# Reshaping a nanobody against an OmpA-like domain

Our target was an OmpA-like domain-containing protein from Comamonadaceae, possibly a single domain of it: MIYFDYNSSEIKPEGVELIDAHARFLIANKTRQVSLEGHTDERGGREFNLALGQKRAEAVRTRMRLQGVTDIQMEAVSFGKEKPAAAGNDDAAHAQNRRAEINYAR

Our starting binder was a nanobody of 118 residues: QVQLVESGGGLVQAGGSLRLSCAASGSTFLLNIWGWYRQAPGKERELVAAIGFRFGSTYYADSVKGRFTISRDNAKNTVYLQMNSLKPEDTAVYYCAAQEKSGARRYWGQGTQVTVSS

Here is the predicted structure of the unmutated complex.
Amino acid sequence: MIYFDYNSSEIKPEGVELIDAHARFLIANKTRQVSLEGHTDERGGREFNLALGQKRAEAVRTRMRLQGVTDIQMEAVSFGKEKPAAAGNDDAAHAQNRRAEINYAR
Amino acid sequence: QVQLVESGGGLVQAGGSLRLSCAASGSTFLLNIWGWYRQAPGKERELVAAIGFRFGSTYYADSVKGRFTISRDNAKNTVYLQMNSLKPEDTAVYYCAAQEKSGARRYWGQGTQVTVSS
Repeated sequence: MIYFDYNSSEIKPEGVELIDAHARFLIANKTRQVSLEGHTDERGGREFNLALGQKRAEAVRTRMRLQGVTDIQMEAVSFGKEKPAAAGNDDAAHAQNRRAEINYAR
Repeated sequence: QVQLVESGGGLVQAGGSLRLSCAASGSTFLLNIWGWYRQAPGKERELVAAIGFRFGSTYYADSVKGRFTISRDNAKNTVYLQMNSLKPEDTAVYYCAAQEKSGARRYWGQGTQVTVSS
């Protein structure tokens, strides 16, 4: 998982390493497909968080594309705040929910 | 512009099955994910299941996992929700939704009532 700070879609240094590892795998395996799924914590409206989640997923896709992955292997989608990883509204739950997931479709 | 039309709702006894359909028309090439949501009286609308437009990656809420199956027919621009082993707590208005690739717009159907009697 790639984690984000509050209200940010900027990829952190540790996230860059993880993304680049997946990108190398996808380049070597042209038939593999990945769903890049953006998420937010519960603060704010559904529409705002849908857009923020999409920006997070797109940030991951853009990094993978720069590494040489083509768009035919990637799909960027957003769940906004509607698919939390952690219940609750404390700082720990928020940090776990501010994420982009890299999920292989096959 | 995208229009979504649901069908397949109705009254069913607990343990029964229903299949919901959602047909999309218009600029469907702009979409990246389909979803089914439900809203019971006095409750917030919740995500039930979702499916990716290109690769068909699926998600299910824990409350329906193993009982509901989302699927799609891209040739018909239609997404389905097969609902098995229905429970009274599944009673709700079910809405089809679809999201644009930009993430800025979500389209909703009119909703279809599902009522599960004990």

Numbering runs sequentially along each chain, without an antibody scheme. The site centred on the target's strand from M74 to S78 and the following loop, which carries F79, E82 and K83. Helical residues R46, L50 and Q54 and neighbouring strands completed it. The nanobody met this surface with all three CDRs and part of its framework.

All structures and outcomes here were computed, and experiments might tell a different story. Each trial was built on, and compared with, the best design so far, which we will call the reference.

## Trial 1: I33L, K101R and R106Q

We begin with I33L in CDR1 and K101R and R106Q in CDR3, which together came out behind in the prediction. Binder I33 had rested against target V77 and F79, whereas leucine kept only F79. Position 101 lost its backbone hydrogen bond to target Q54. Glutamine at 106 still lay against target L50 but, being neutral, gave up the salt bridge to E82. Binder N32 and Y37 also lost hydrogen bonds, to target Q54 and E82 respectively. With three replacements at once, we could not assign the blame.

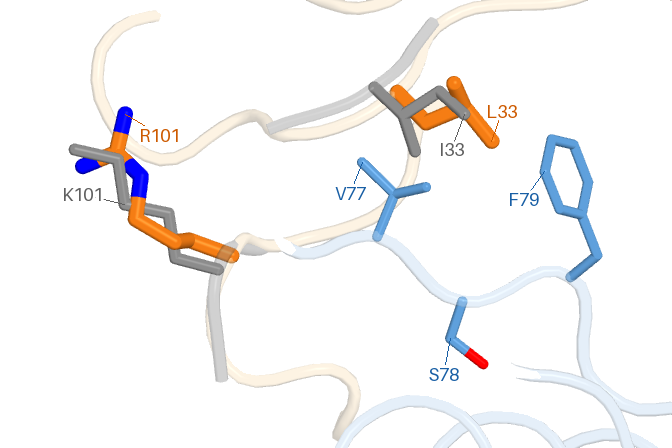
I33L and K101R are shown with target V77, S78 and F79, with old side chains in gray, new ones in orange and target residues in blue. Here and below, any dashes link polar atoms that lie close in one sampled model; the text goes by what most predictions agree on, which may be fewer bonds.

## Trial 2: F55L, S102N and R106Y

With F55L in CDR2 and S102N and R106Y in CDR3, predicted affinity fell sharply. No reliable binding arrangement emerged, so we can only consider what had been there. Binder F55 had spread across target Q33, V34, Q73, M74, E75 and A105, a patch that leucine might cover less well. Binder S102 had only grazed target Q54, and tyrosine could not supply the charge that R106 offered target E82.

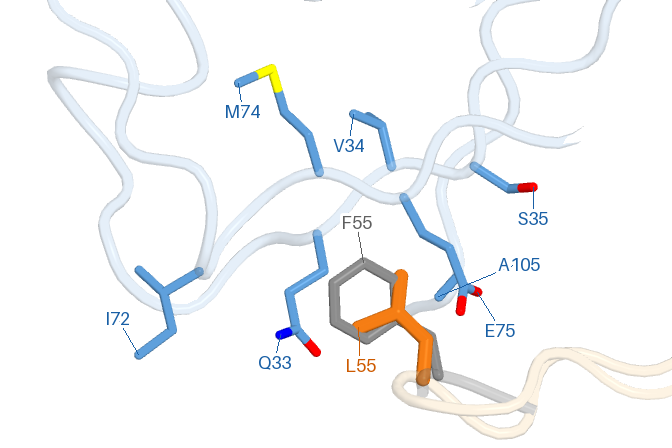
F55L is shown with target Q33, V34, S35, I72, M74, E75 and A105.

## Trial 3: S102K and G103Y

The CDR3 replacements S102K and G103Y left predicted affinity about level. The original residues had skimmed the target helix around Q54, and neither larger side chain found a lasting partner. Binder A104 gained contact with target L50, while binder K101 lost its backbone bond to Q54. The loop tip appeared to accept bulk without using it, and we kept the reference.

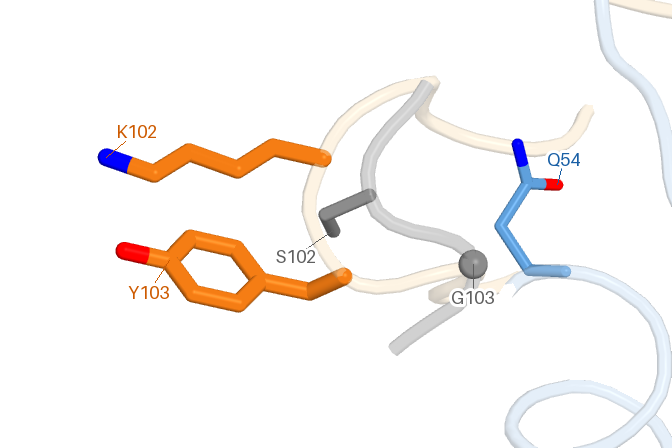
G103Y and S102K are shown with target Q54.

## Trial 4: F55S

Next came F55S in CDR2, and the modelled interface deteriorated severely. The nanobody no longer had a convincing placement. Serine is small and polar, with little surface to lay over the patch around target V34 and M74. Because this replacement stood alone, it suggested that the phenyl ring was an anchor.

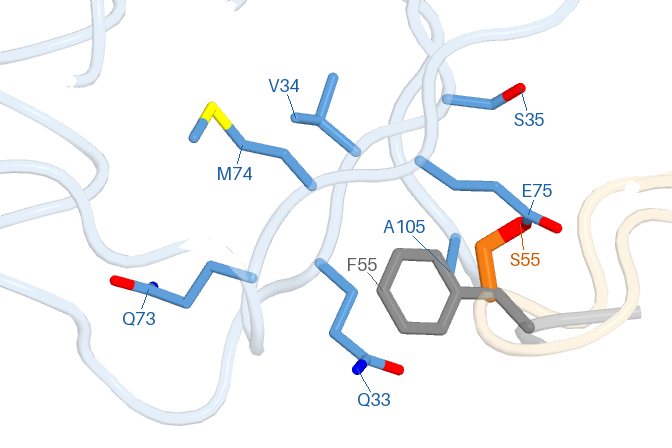
F55S is shown with target Q33, V34, S35, Q73, M74, E75 and A105.

## Trial 5: R54L and F55H

The neighbouring CDR2 replacements R54L and F55H came out far behind in the prediction. Again the complex could not be placed with confidence. Binder R54 had hydrogen-bonded to the backbone of target D71 and M74, which a leucine side chain cannot do. Histidine retained a ring at 55, though a smaller and more polar one. Either change could have been responsible.

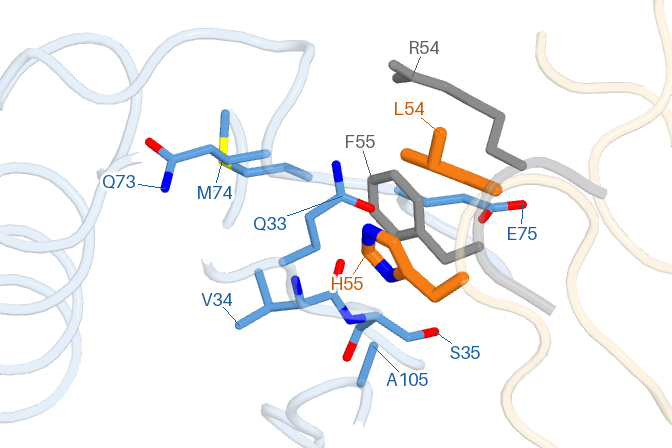
F55H and R54L are shown with target Q33, V34, S35, Q73, M74, E75 and A105.

## Trial 6: K101H and G103Q

Back in CDR3, K101H and G103Q made no appreciable difference to predicted affinity. Position 101 went from a backbone hydrogen bond with target Q54 to a glancing contact, and glutamine at 103 formed nothing persistent. That bond apparently contributed little, and the reference stayed.

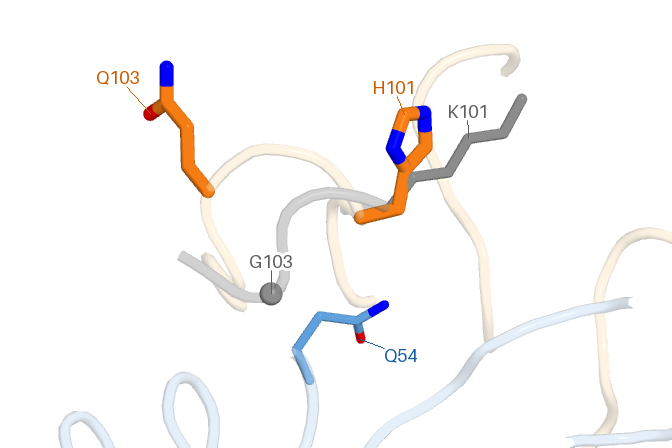
K101H and G103Q are shown with target Q54.

## Trial 7: Y59I

When CDR2 received Y59I, predicted affinity decreased steeply. Tyrosine had leaned on target F79 and K83, and the isoleucine variant yielded no trustworthy complex. A branched, wholly nonpolar side chain may have fitted poorly beside the target's lysine, but we had no dependable structure to check this against.

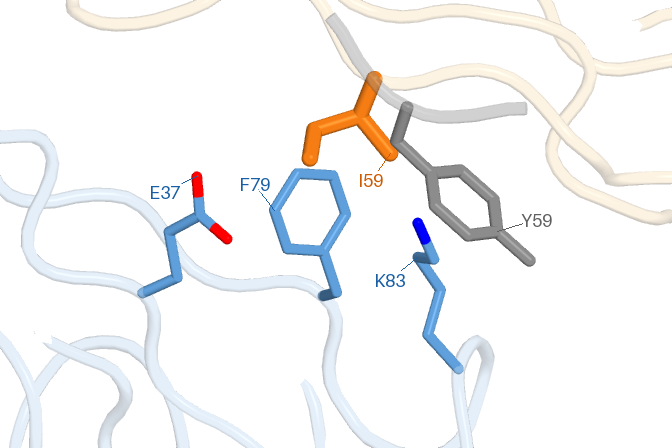
Y59I is shown with target E37, F79 and K83.

## Trial 8: R54V, G103L and R106M

Combining R54V in CDR2 with G103L and R106M in CDR3 made predicted affinity fall a long way. The binding arrangement became uncertain. Nonpolar residues had displaced both the arginine that bonded to the target's backbone and the one that paired with target E82. Those losses seemed likelier causes than the change at peripheral 103, although the trial could not separate them.

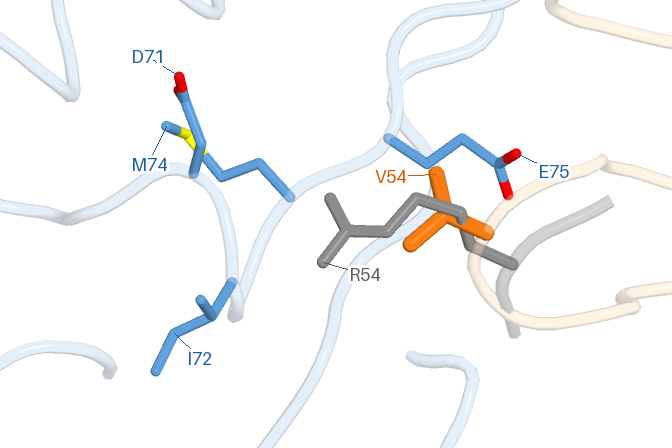
R54V is shown with target D71, I72, M74 and E75.

## Trial 9: I33L

Tried alone, I33L in CDR1 came out ahead in the prediction and became the reference. Leucine touched target V77 and F79, just as isoleucine had, so the contacts did not explain the gain. Its different branching may have suited this hydrophobic pair better. In hindsight, the setback in trial 1 probably involved the accompanying replacements.

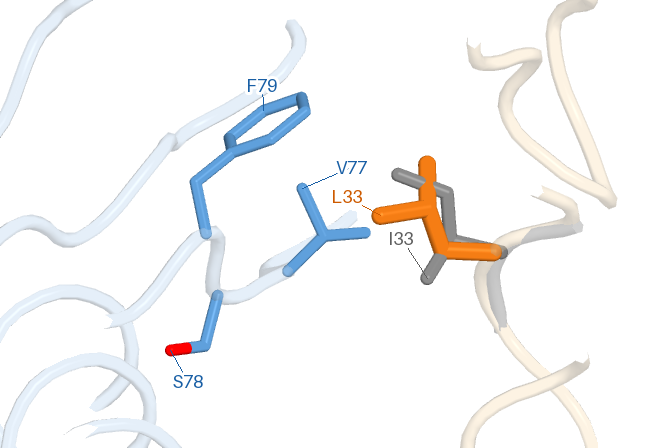
I33L is shown with target V77, S78 and F79.

## Trial 10: N32M

One position earlier, N32M caused a large decrease in predicted affinity. Methionine lay against target Q54 and V77 but lost asparagine's hydrogen bond to the backbone of A76. Binder Y59 left target K83 for new bonds with S35 and E37, binder A50 left target F79, and binder Q99 released the backbone of target S78. Such scattered changes suggested that N32 had helped hold the whole nanobody in register.

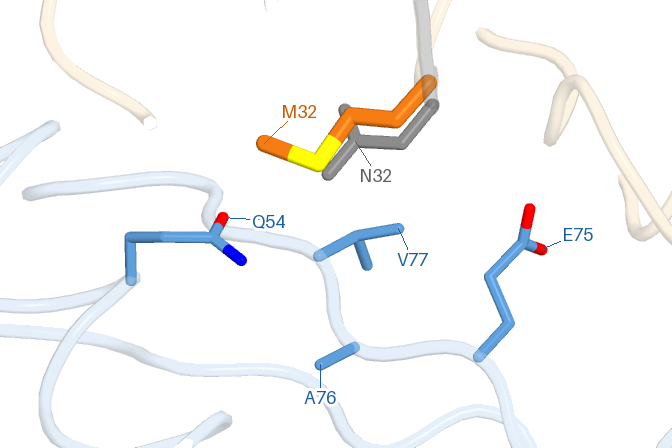
N32M is shown with target Q54, E75, A76 and V77.

## Trial 11: R106K

The conservative CDR3 replacement R106K made the modelled interface deteriorate. Lysine kept the contact with target L50 but, despite its positive charge, formed no salt bridge with E82. Binder Y37 also lost its bond to that glutamate, and binder A50 lost target F79. Retaining the charge had not retained the geometry, though we could not tell which loss mattered.

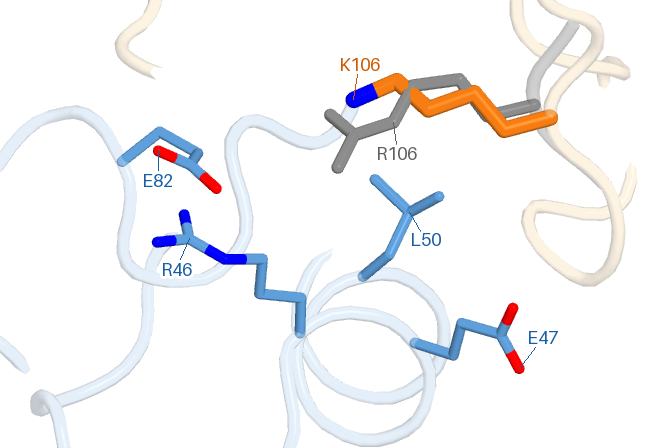
R106K is shown with target R46, E47, L50 and E82.

## Trial 12: G52V, Y59S and G103T

With G52V and Y59S in CDR2 and G103T in CDR3, predicted affinity rose substantially, and all three were carried forward. Valine pressed against target E75, which glycine had hardly reached. Serine gave up target F79 but stayed against K83, and threonine had no stable contact.

Elsewhere, binder N32 gained a hydrogen bond to target E75, and binder R54 traded its backbone bond with E75 for a bond to the backbone of target I72. Binder Q99 left target L50, and K101 lost its bond to target Q54. Filling the space beside E75 may have helped, but no replacement was isolated. We did learn that position 59 could do without a ring in this setting, so lost packing alone might not explain Y59I.

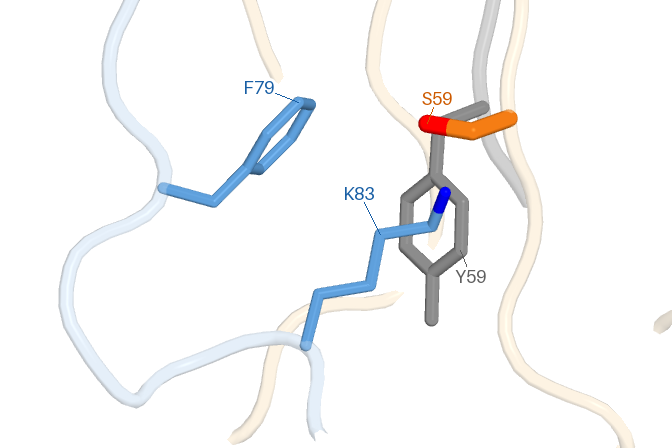
Y59S is shown with target F79 and K83.

## Trial 13: S57N and K101R

The modelled interface improved with S57N in CDR2 and K101R in CDR3, giving us a new reference. Position 57 exchanged a hydrogen bond to target S35 for one to the backbone of N103, while staying against A105. Lysine at 101 had only brushed target E75, whereas arginine formed a salt bridge with it. Either new bond could account for the gain. K101R had made no such bridge in trial 1, so its role seemed to depend on its surroundings.

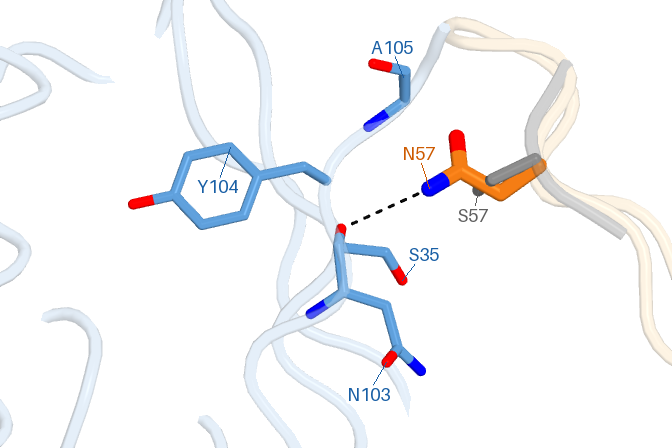
S57N is shown with target S35, N103, Y104 and A105.

## Trial 14: R106Q

On its own, R106Q in CDR3 left predicted affinity essentially unchanged, and was not adopted. Glutamine stayed against target L50, while the salt bridge to E82 and binder Y37's bond to E82 both disappeared. Binder S59 gained contact with target F79, and binder R45 came near the like-charged target R46. The bridge was therefore dispensable in this design, which cautions us against blaming its loss alone for the R106K result.

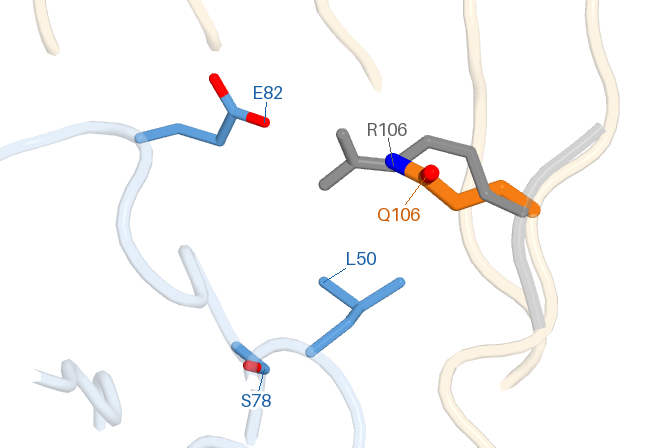
R106Q is shown with target L50, S78 and E82.

## Trial 15: L33E, F55L and S59D

Predicted affinity decreased drastically with L33E in CDR1 and F55L and S59D in CDR2. No credible complex remained. Glutamate put a charge where leucine had met the hydrophobic target V77 and F79, and the ring at 55 was gone again. Aspartate might in principle have paired with target K83, as serine had by a hydrogen bond, but its own effect could not be read.

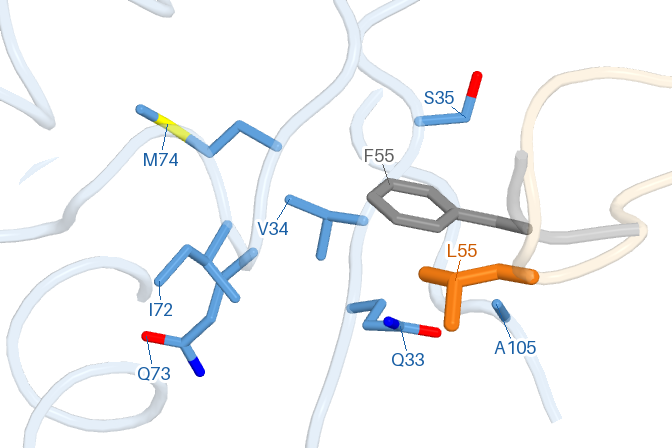
F55L, with the variant laid onto the earlier design's pose, is shown with target Q33, V34, S35, I72, Q73, M74 and A105.

## Trial 16: V52T

The CDR2 replacement V52T came out behind in the prediction. Threonine, similar in shape to valine, added a hydrogen bond to target E75 and a contact with V77, and binder R54 gained contacts too. However, binder N32 lost its hold on target E75, and binder L33 lost V77. The new hydroxyl may have competed with N32 for the glutamate, so that the added bond came at a neighbour's expense.

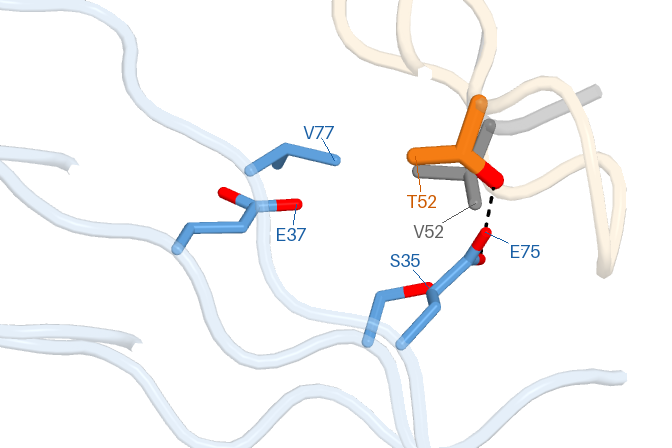
V52T is shown with target S35, E37, E75 and V77.

## The final design

The best design overall came from trial 13 and carried I33L, G52V, S57N, Y59S, K101R and G103T. It finished far ahead of the start in the prediction, with a confidently modelled interface.

Here is its sequence: QVQLVESGGGLVQAGGSLRLSCAASGSTFLLNLWGWYRQAPGKERELVAAIVFRFGNTSYADSVKGRFTISRDNAKNTVYLQMNSLKPEDTAVYYCAAQERSTARRYWGQGTQVTVSS

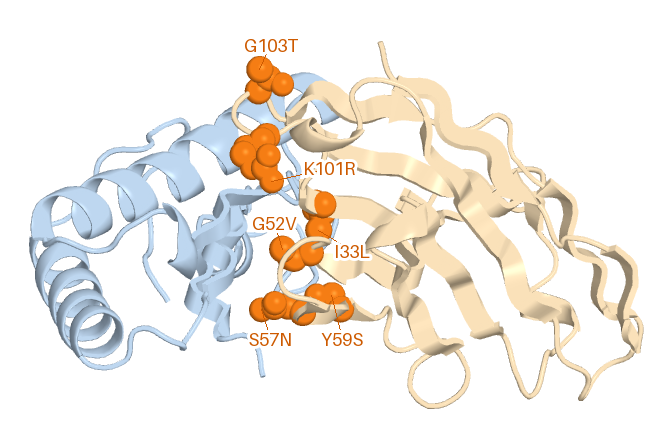
The whole final complex is shown with the target in pale blue, the binder in pale orange and the side chains that differ from the start as orange spheres.

## What this target wants from a binder

The predictions favor hydrophobic cover in two places: phenylalanine at binder 55 over the patch around target V34 and M74, and leucine at 33 against target V77 and F79, with framework L47 and CDR2 A50 also meeting F79. They favor bonds to the target's backbone, from binder N32 to A76, R54 to D71 and M74, and N57 to N103. Around target E75, the preferred arrangement combined a nonpolar valine at binder 52 with polar or positive partners at 32, 54 and 101. The evidence for 54, 57 and 101 came only from combined replacements.

Serine served at binder 59, beside target K83. At 106, arginine and glutamine both served against target L50 in the final background, while 102 and 103 seemed tolerant.

The predictions argue against giving up F55 or making 54 nonpolar, and against methionine at 32, threonine at 52, isoleucine at 59 and lysine at 106. A charge at 33 is also suspect, though it was never tried alone.